Q: A phenylalanine on a strand, with lysines and arginines nearby, marks this site on a DUF4258 domain-containing protein from Thermofilum adornatum. How does this nanobody meet it?

Target: MIKKKLVFTKHAREAIVKRELDAESILNAILAPDELFWDRRSGCMVAIKKDDLALIVVYEVTNEKFRVVTAFKSSKLVKLIRSKLSKGFWVKIQ

Starting nanobody: QVQLQESGGGLVQPGGSLRLSCAASGTDFKEGETGWYRQAPGKERELVASILSSGYLAYAESVEGRFTISRDNVKNTLYLQMNSLKPEDTAMYYCRDYYSGSWGQGTQVTVSS

The predicted pose of the binder on its target:
Amino acid sequence: MIKKKLVFTKHAREAIVKRELDAESILNAILAPDELFWDRRSGCMVAIKKDDLALIVVYEVTNEKFRVVTAFKSSKLVKLIRSKLSKGFWVKIQ
Amino acid sequence: QVQLQESGGGLVQPGGSLRLSCAASGTDFKEGETGWYRQAPGKERELVASILSSGYLAYAESVEGRFTISRDNVKNTLYLQMNSLKPEDTAMYYCRDYYSGSWGQGTQVTVSS
């Protein structure tokens, strides 16, 4: 398997610093998500890794890279998913 | 005692290249995430590039394609090859070993015509 590189937008880098996130956890969420969605409005993937707090990573994928747009943690994952699904913003990926 | 020593900074014209080095002692770079950060005057320190423990490479989008991070595990040394330098790359560059939380003292990169 060819390893893609991880690329952080300016917004994602600011979010990582502000929210005390680390690139290793972000990569792990992308490679082995507990849940994966596609955001119809932005075209981004949304990877979710469940832990003490859910880690949500919004990213784009190409042949060569994962482009991280933002990342954040949430204590209210079920409500977040329900809201996005009910509005038709997220589509669950199999 | 962890010690990180950066070198290779300097003054260069736009479009030029520099190669930064960070020699480490008291820690083993291959054991975890290591990387380069930078800080311009009046700004917060920001990630430039890192090598993750899994071996994946991470880059800020603004440097992707221009900068290349690499590591020599025998010499326990981290490198940053910086090509096509721009004035906005002007900053103090720091090496970090994430596992120990240690930072080097920094090496200045100045890109000016």

A: Its CDR2 pairs backbone to backbone with the target's Leu6 and Phe8 and leans on the helical residues Ala23, Glu24, Leu27 and Leu31. All structures and outcomes here are model predictions, untested by experiment. Numbering runs sequentially along each chain, not by an antibody scheme. Changes are always in the nanobody, and the template is the best design so far.

Q: What do Glu33Asp in CDR1 and Tyr56Asp in CDR2 do? Glu33 sits near the target's acidic Asp22 and Glu24; Tyr56 covers its Lys3, Lys4, Leu27 and Leu31.

A: Computed binding goes far down, and no reliable pose emerges. Asp56 probably suits the leucines poorly, while Asp33 keeps the negative charge.

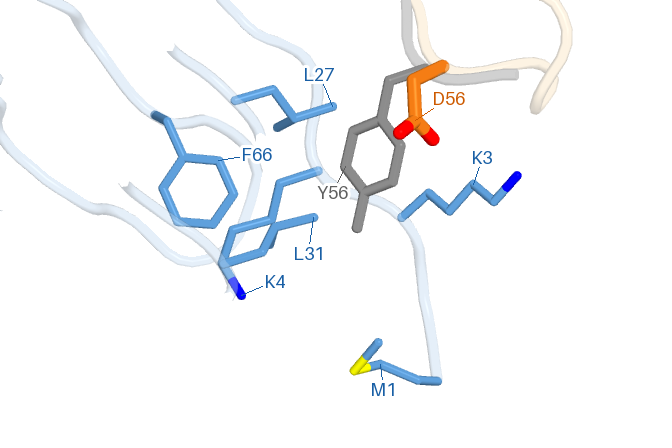
Tyr56Asp laid onto the template's pose near target Lys3, Lys4, Leu27 and Leu31, with the old side chain gray, the new orange and the target blue. Only one of the repeated predictions is pictured each time, with dashes for its possible hydrogen bonds; the text goes by what most predictions agree on, which may be fewer bonds.

Q: And Ser54Asn with Tyr98Lys? Ser54 makes a backbone hydrogen bond with target Lys3; Tyr98, in CDR3, rests against target Asp22.

A: This design is predicted to bind more tightly and becomes the template. Asn54 keeps the bond, and Lys98 forms a salt bridge with Asp22. That charge pairing is the likelier cause, though neither change appears alone.

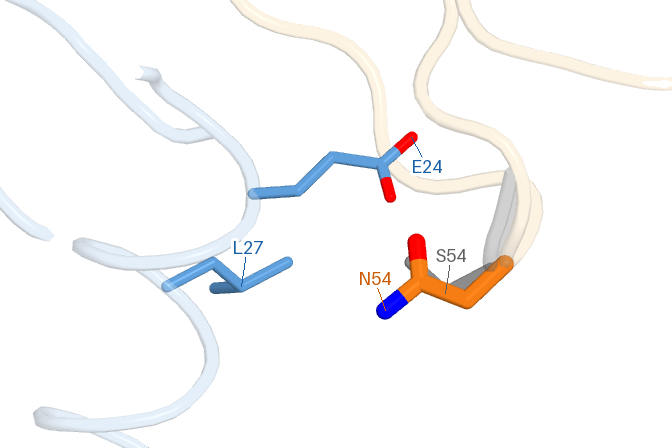
Ser54Asn with target Glu24 and Leu27.

Q: What about Asn54Glu, Tyr56Leu and Lys98Asn, at the contacts with target Lys3, the leucine patch and Asp22 respectively?

A: A much weaker binder is expected. Glu54 has no lasting contact, Leu56 reaches only Leu27, and Asn98 merely grazes Asp22. Lost coverage and lost charge pairing probably both matter.

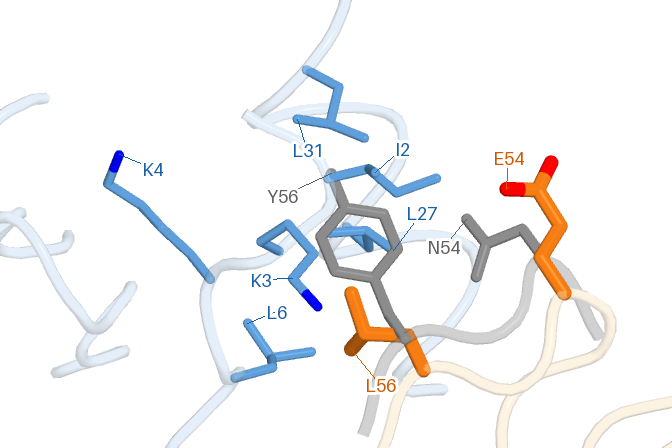
Tyr56Leu and Asn54Glu with target Lys3, Lys4, Leu27 and Leu31.

Q: Suppose Glu33Arg, Gly55Ser and Tyr56Arg? Glu33 lies against target Glu24, Gly55 brushes Lys3, and Tyr56 spans the lysines and leucines.

A: Computed binding goes down. Arg33 hardly reaches the acids, and Ser55 finds no partner. Arg56 keeps the tyrosine's contacts and hydrogen-bonds to Lys4's backbone, so contacts explain little; positive charge beside the target's lysines may be costly.

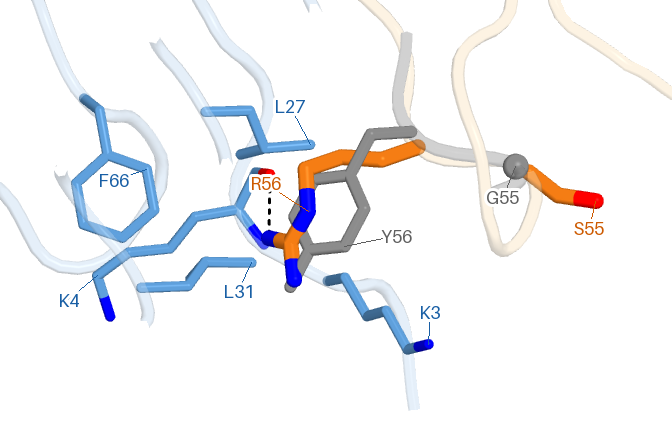
Tyr56Arg and Gly55Ser with target Lys3, Lys4, Leu27 and Leu31.

Q: How about Glu33Lys, beside the target's acids, with Tyr56His, over its lysines and leucines?

A: The pair is predicted to bind more weakly. Lys33 touches Glu24 without forming a salt bridge. His56 retains Lys3 and Leu27 but loses Lys4 and Leu31, suggesting that its ring is too small.

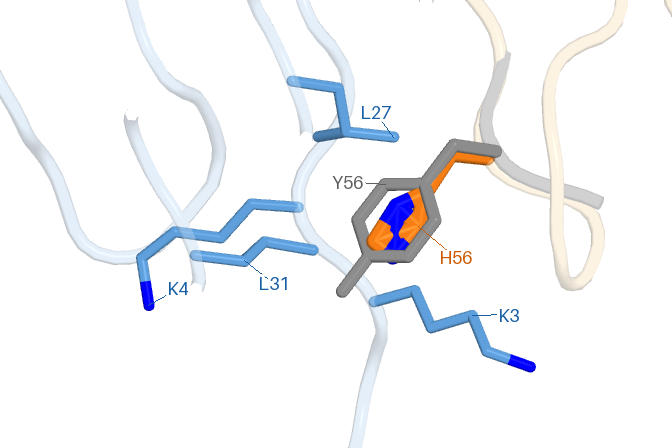
Tyr56His with target Lys3, Lys4, Leu27 and Leu31.

Q: Consider Gly55Asp, Ala58Leu and Tyr59Leu in CDR2. Gly55 skims target Lys3, Ala58 touches Leu6, and Tyr59 lies against Lys5 while its backbone bonds to Leu6 and Phe8.

A: This is expected to be a weaker binder. Asp55 brushes Lys4, Leu58 adds Phe8, and Leu59 preserves the tyrosine's contacts. However, the nanobody's Leu47, Leu52 and Asn54 lose target Phe8, Ala23 and Lys3 respectively, perhaps because extra bulk shifts the loop.

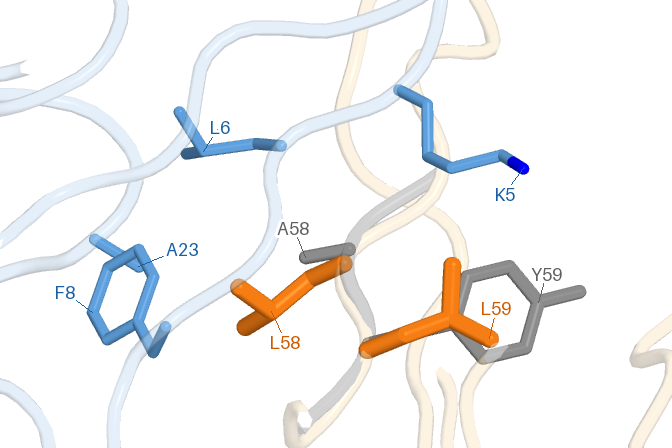
Tyr59Leu and Ala58Leu with target Lys5, Leu6, Phe8 and Ala23.

Q: What follows from Leu52Glu, Ser53Gly and Tyr59Phe? Leu52 rests on target Ala23, Glu24 and Leu27, Ser53 hydrogen-bonds to Glu24, and Tyr59 pairs with the strand.

A: Computed binding drops steeply, leaving the pose uncertain. Glu52 would bring like charge to Glu24, and Gly53 lacks serine's hydrogen-bonding hydroxyl. Both look more disruptive than Phe59.

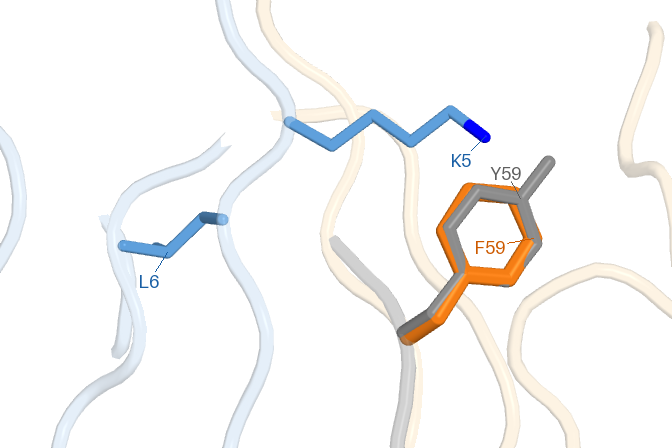
Tyr59Phe laid onto the template's pose by target Lys5 and Leu6.

Q: Take Leu52Met, Tyr56Ile and Lys98Tyr, where the template meets the target's helix, leucine patch and Asp22.

A: The design is predicted to bind much more weakly. Met52 keeps leucine's contacts, Ile56 touches only Ile2 and Leu27, and Tyr98 trades the salt bridge for contacts with target Glu20, Leu21 and Asp22. Nanobody Leu57 also loses its backbone bond to Leu6, suggesting a loosened CDR2.

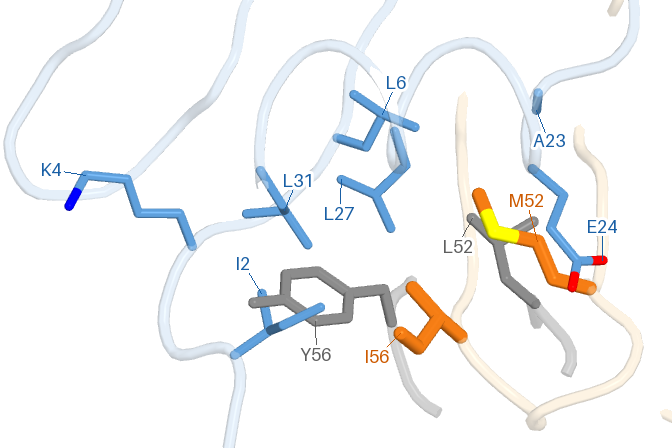
Leu52Met and Tyr56Ile with target Ile2, Ala23, Glu24 and Leu27.

Q: And Leu57Glu with Tyr59His? Both old residues bond to the target strand's backbone, and Tyr59 also touches Lys5.

A: Computed binding falls sharply. The backbone bonds survive, but His59 leaves Lys5, and the nanobody's Glu64 loses its salt bridge to Lys5 and contact with Val7. Side chains seem to matter here too, perhaps by positioning Lys5.

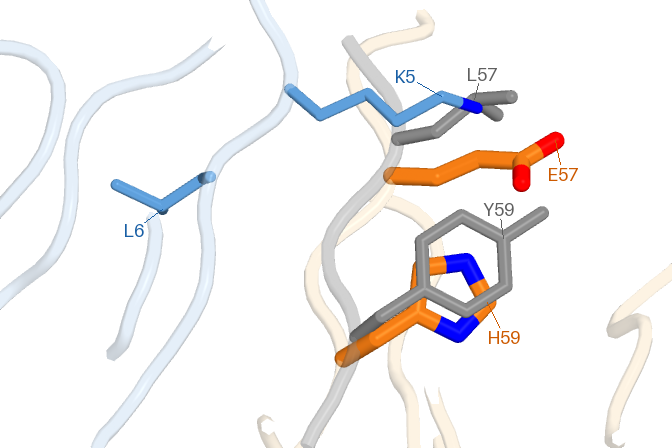
Tyr59His and Leu57Glu with target Lys5 and Leu6.

Q: What of Leu52Pro, Tyr56Ile and Lys98Gly, replacing residues on the target's helix, leucine patch and Asp22?

A: Expect a far weaker binder. Pro52 loses Ala23, Ile56 touches Lys3, Lys5 and Leu27 but misses Leu31, and Gly98 holds nothing. The smaller residues probably leave gaps, and the salt bridge is gone.

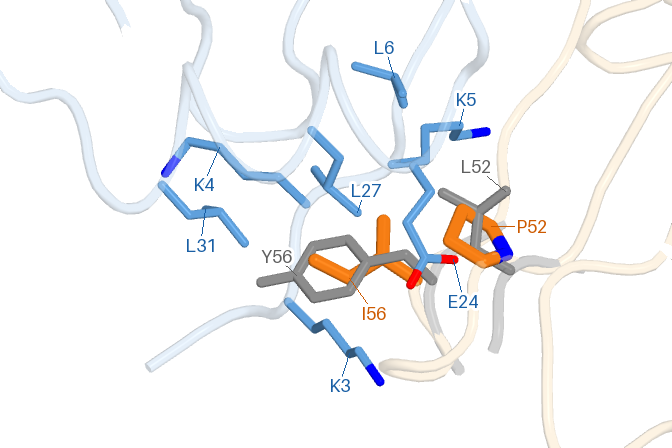
Tyr56Ile and Leu52Pro with target Lys3, Lys5, Glu24 and Leu27.

Q: How do Gly55Gln, Tyr56Thr and Leu57Lys fare? The originals brush target Lys3, cover the leucine patch and bond to Leu6, respectively.

A: They are predicted to bind more weakly. Gln55 has no stable contact, Thr56 keeps only Leu27, and Lys57 scarcely meets Leu6. Nanobody Asn54 loses Lys3, so this stretch apparently peels away.

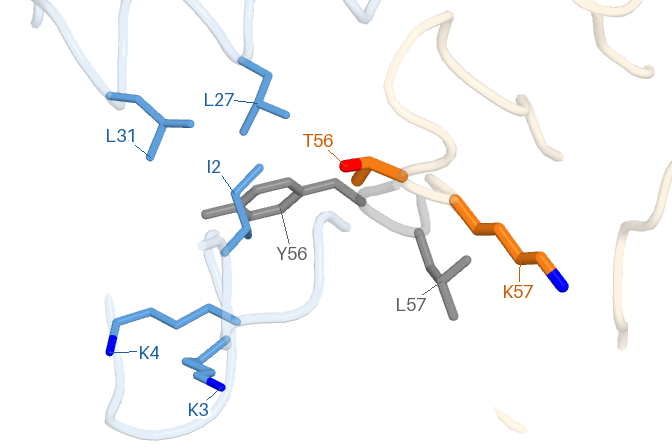
Tyr56Thr and Leu57Lys with target Lys3, Lys4, Leu27 and Leu31.

Q: And Tyr56Pro, Leu57Phe and Lys98Ser, at the contacts with the target's leucine patch, Leu6 and Asp22?

A: Computed binding goes down a long way. Pro56 retains only Leu27, Phe57 loses the backbone bond, and Ser98 has no partner. Proline may distort the strand pairing, compounding the missing salt bridge.

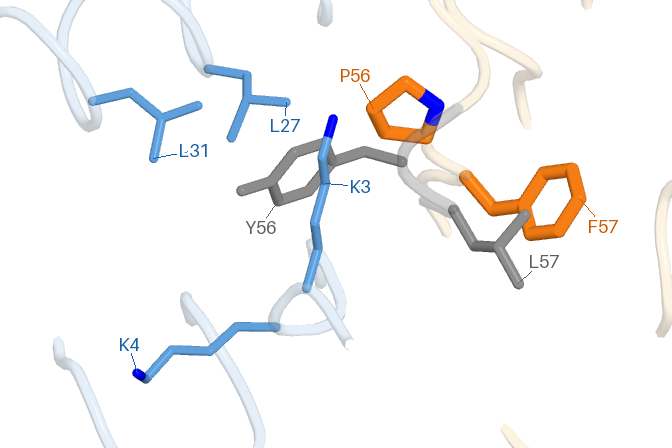
Tyr56Pro and Leu57Phe with target Lys3, Lys4, Leu27 and Leu31.

Q: What happens with Leu52Lys and Tyr56Glu? Leu52 touches target Ala23, Glu24 and Leu27; Tyr56 touches Lys3, Lys4, Leu27 and Leu31.

A: This design is expected to be a much weaker binder, with no dependable pose. Although each new charge has an opposite charge nearby, both would sit against Leu27, which probably needs nonpolar cover.

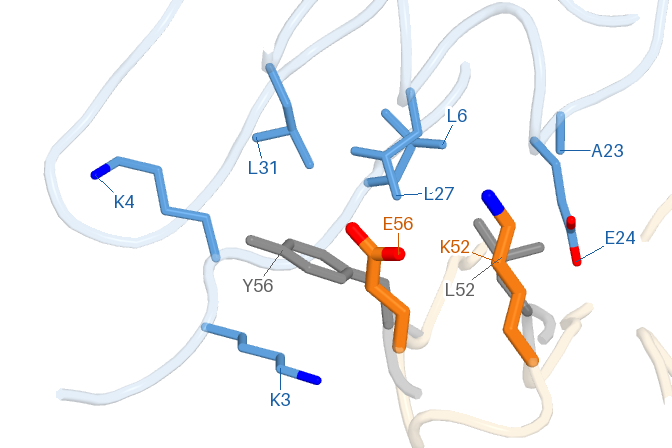
Tyr56Glu and Leu52Lys laid onto the template's pose by target Lys3, Lys4, Glu24 and Leu27.

Q: At those same positions, what about Leu52Met with Tyr56Ser?

A: Computed binding goes down. Met52 again matches leucine's contacts, while Ser56 only skims target Lys3 and Leu27. The nanobody's Asn54 and Leu57 lose their backbone bonds, so the tyrosine ring may help seat the loop.

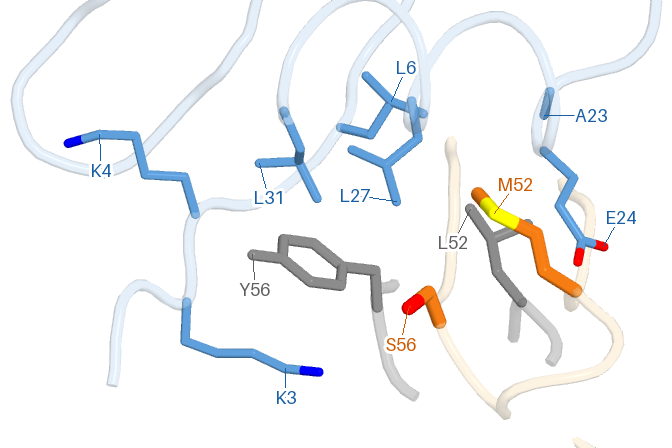
Leu52Met and Tyr56Ser with target Lys3, Ala23, Glu24 and Leu27.

Q: Consider Glu31Tyr, Leu52Ala and Lys98Tyr. Glu31, in CDR1, has no lasting target contact; Leu52 sits on the helix, and Lys98 pairs with Asp22.

A: Far weaker binding is predicted. Tyr31 stays unengaged, Ala52 keeps only Glu24, and Tyr98 touches Leu21 and Asp22 without a salt bridge. Nanobody Tyr56 loses Lys4 and Leu31, suggesting that it depends on support from position 52.

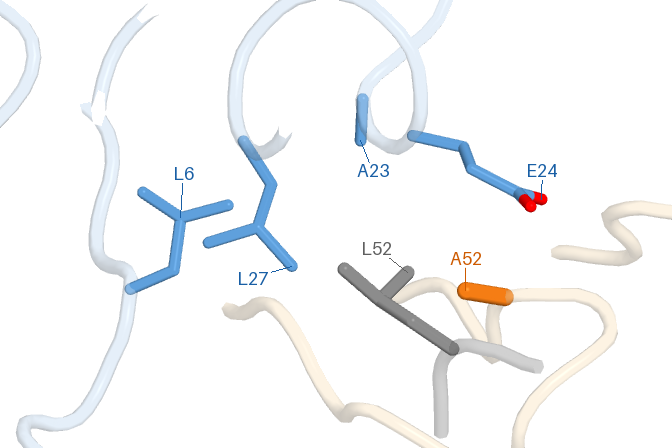
Leu52Ala with target Leu6, Ala23, Glu24 and Leu27.

Q: What about Thr34Ser, Leu52Phe and Ala58Gly? Thr34, in CDR1, has no regular target contact; Leu52 touches Ala23, Glu24 and Leu27, and Ala58 touches Leu6.

A: This is expected to be a stronger binder and becomes the template. Phe52 keeps the helix contacts and also reaches the strand's Leu6 and Phe8. Gly58 only grazes Leu6, and Ser34 stays unengaged. The ring plausibly fills the space between helix and strand, with glycine making room, but their contributions cannot be separated.

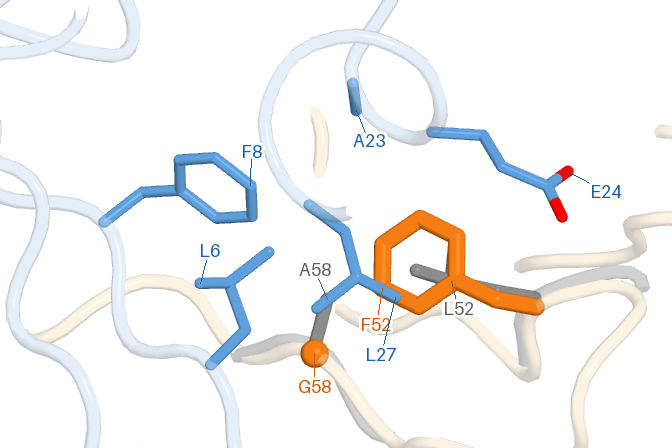
Leu52Phe and Ala58Gly with target Leu6, Phe8, Ala23, Glu24 and Leu27.

Q: And Gly55Leu, Leu57Asn and Tyr59Asn? Gly55 brushes target Lys3, while Leu57 and Tyr59 pair with the strand at Leu6 and Phe8.

A: Computed binding plunges, and the pose is unresolved. Asparagine favors strands poorly, and leucine may strain a turn suited to glycine.

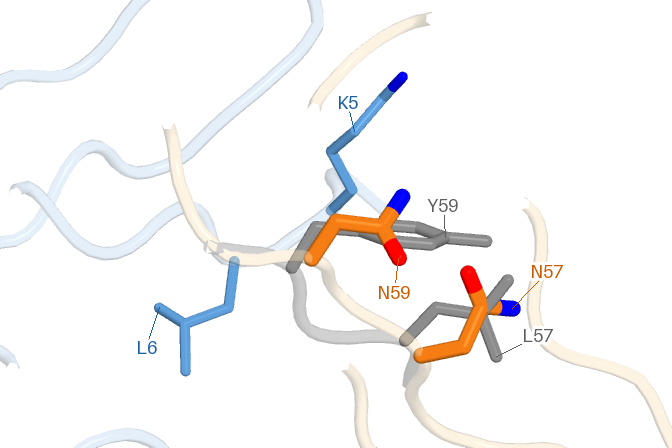
Tyr59Asn and Leu57Asn laid onto the template's pose by target Lys5 and Leu6.

Q: Which design is best overall?

A: The one carrying Thr34Ser, Leu52Phe, Ser54Asn, Ala58Gly and Tyr98Lys. It is predicted to bind far more tightly than the start, with a confidently modelled interface.

Final nanobody: QVQLQESGGGLVQPGGSLRLSCAASGTDFKEGESGWYRQAPGKERELVASIFSNGYLGYAESVEGRFTISRDNVKNTLYLQMNSLKPEDTAMYYCRDKYSGSWGQGTQVTVSS

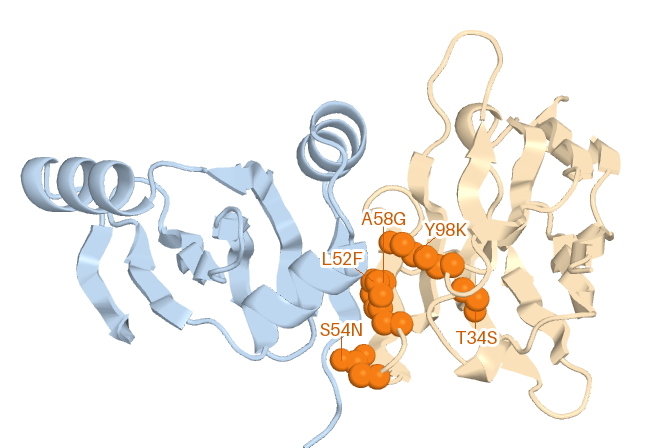
The whole final complex, with the target pale blue, the nanobody pale orange and changed side chains as orange spheres.

Q: What does this target want from a binder?

A: The predictions favor a large nonpolar ring at binder position 52, between the target's helix and strand, tyrosine at 56 over Leu27 and Leu31, and lysine at 98 opposite Asp22. They favor keeping Leu57 and Tyr59 for strand pairing, Ser53 for its bonds to Glu24, and glycine at 55 and 58. The framework's Glu46, Glu61 and Glu64, never varied, form salt bridges with the target's Arg13, Arg67, Lys5 and Lys65.

Since changes always come in groups, single-position preferences are inferences. Still, the predictions argue against charged or small residues at 52 and 56, polar replacements at 57 and 59, and giving up the positive charge facing Asp22.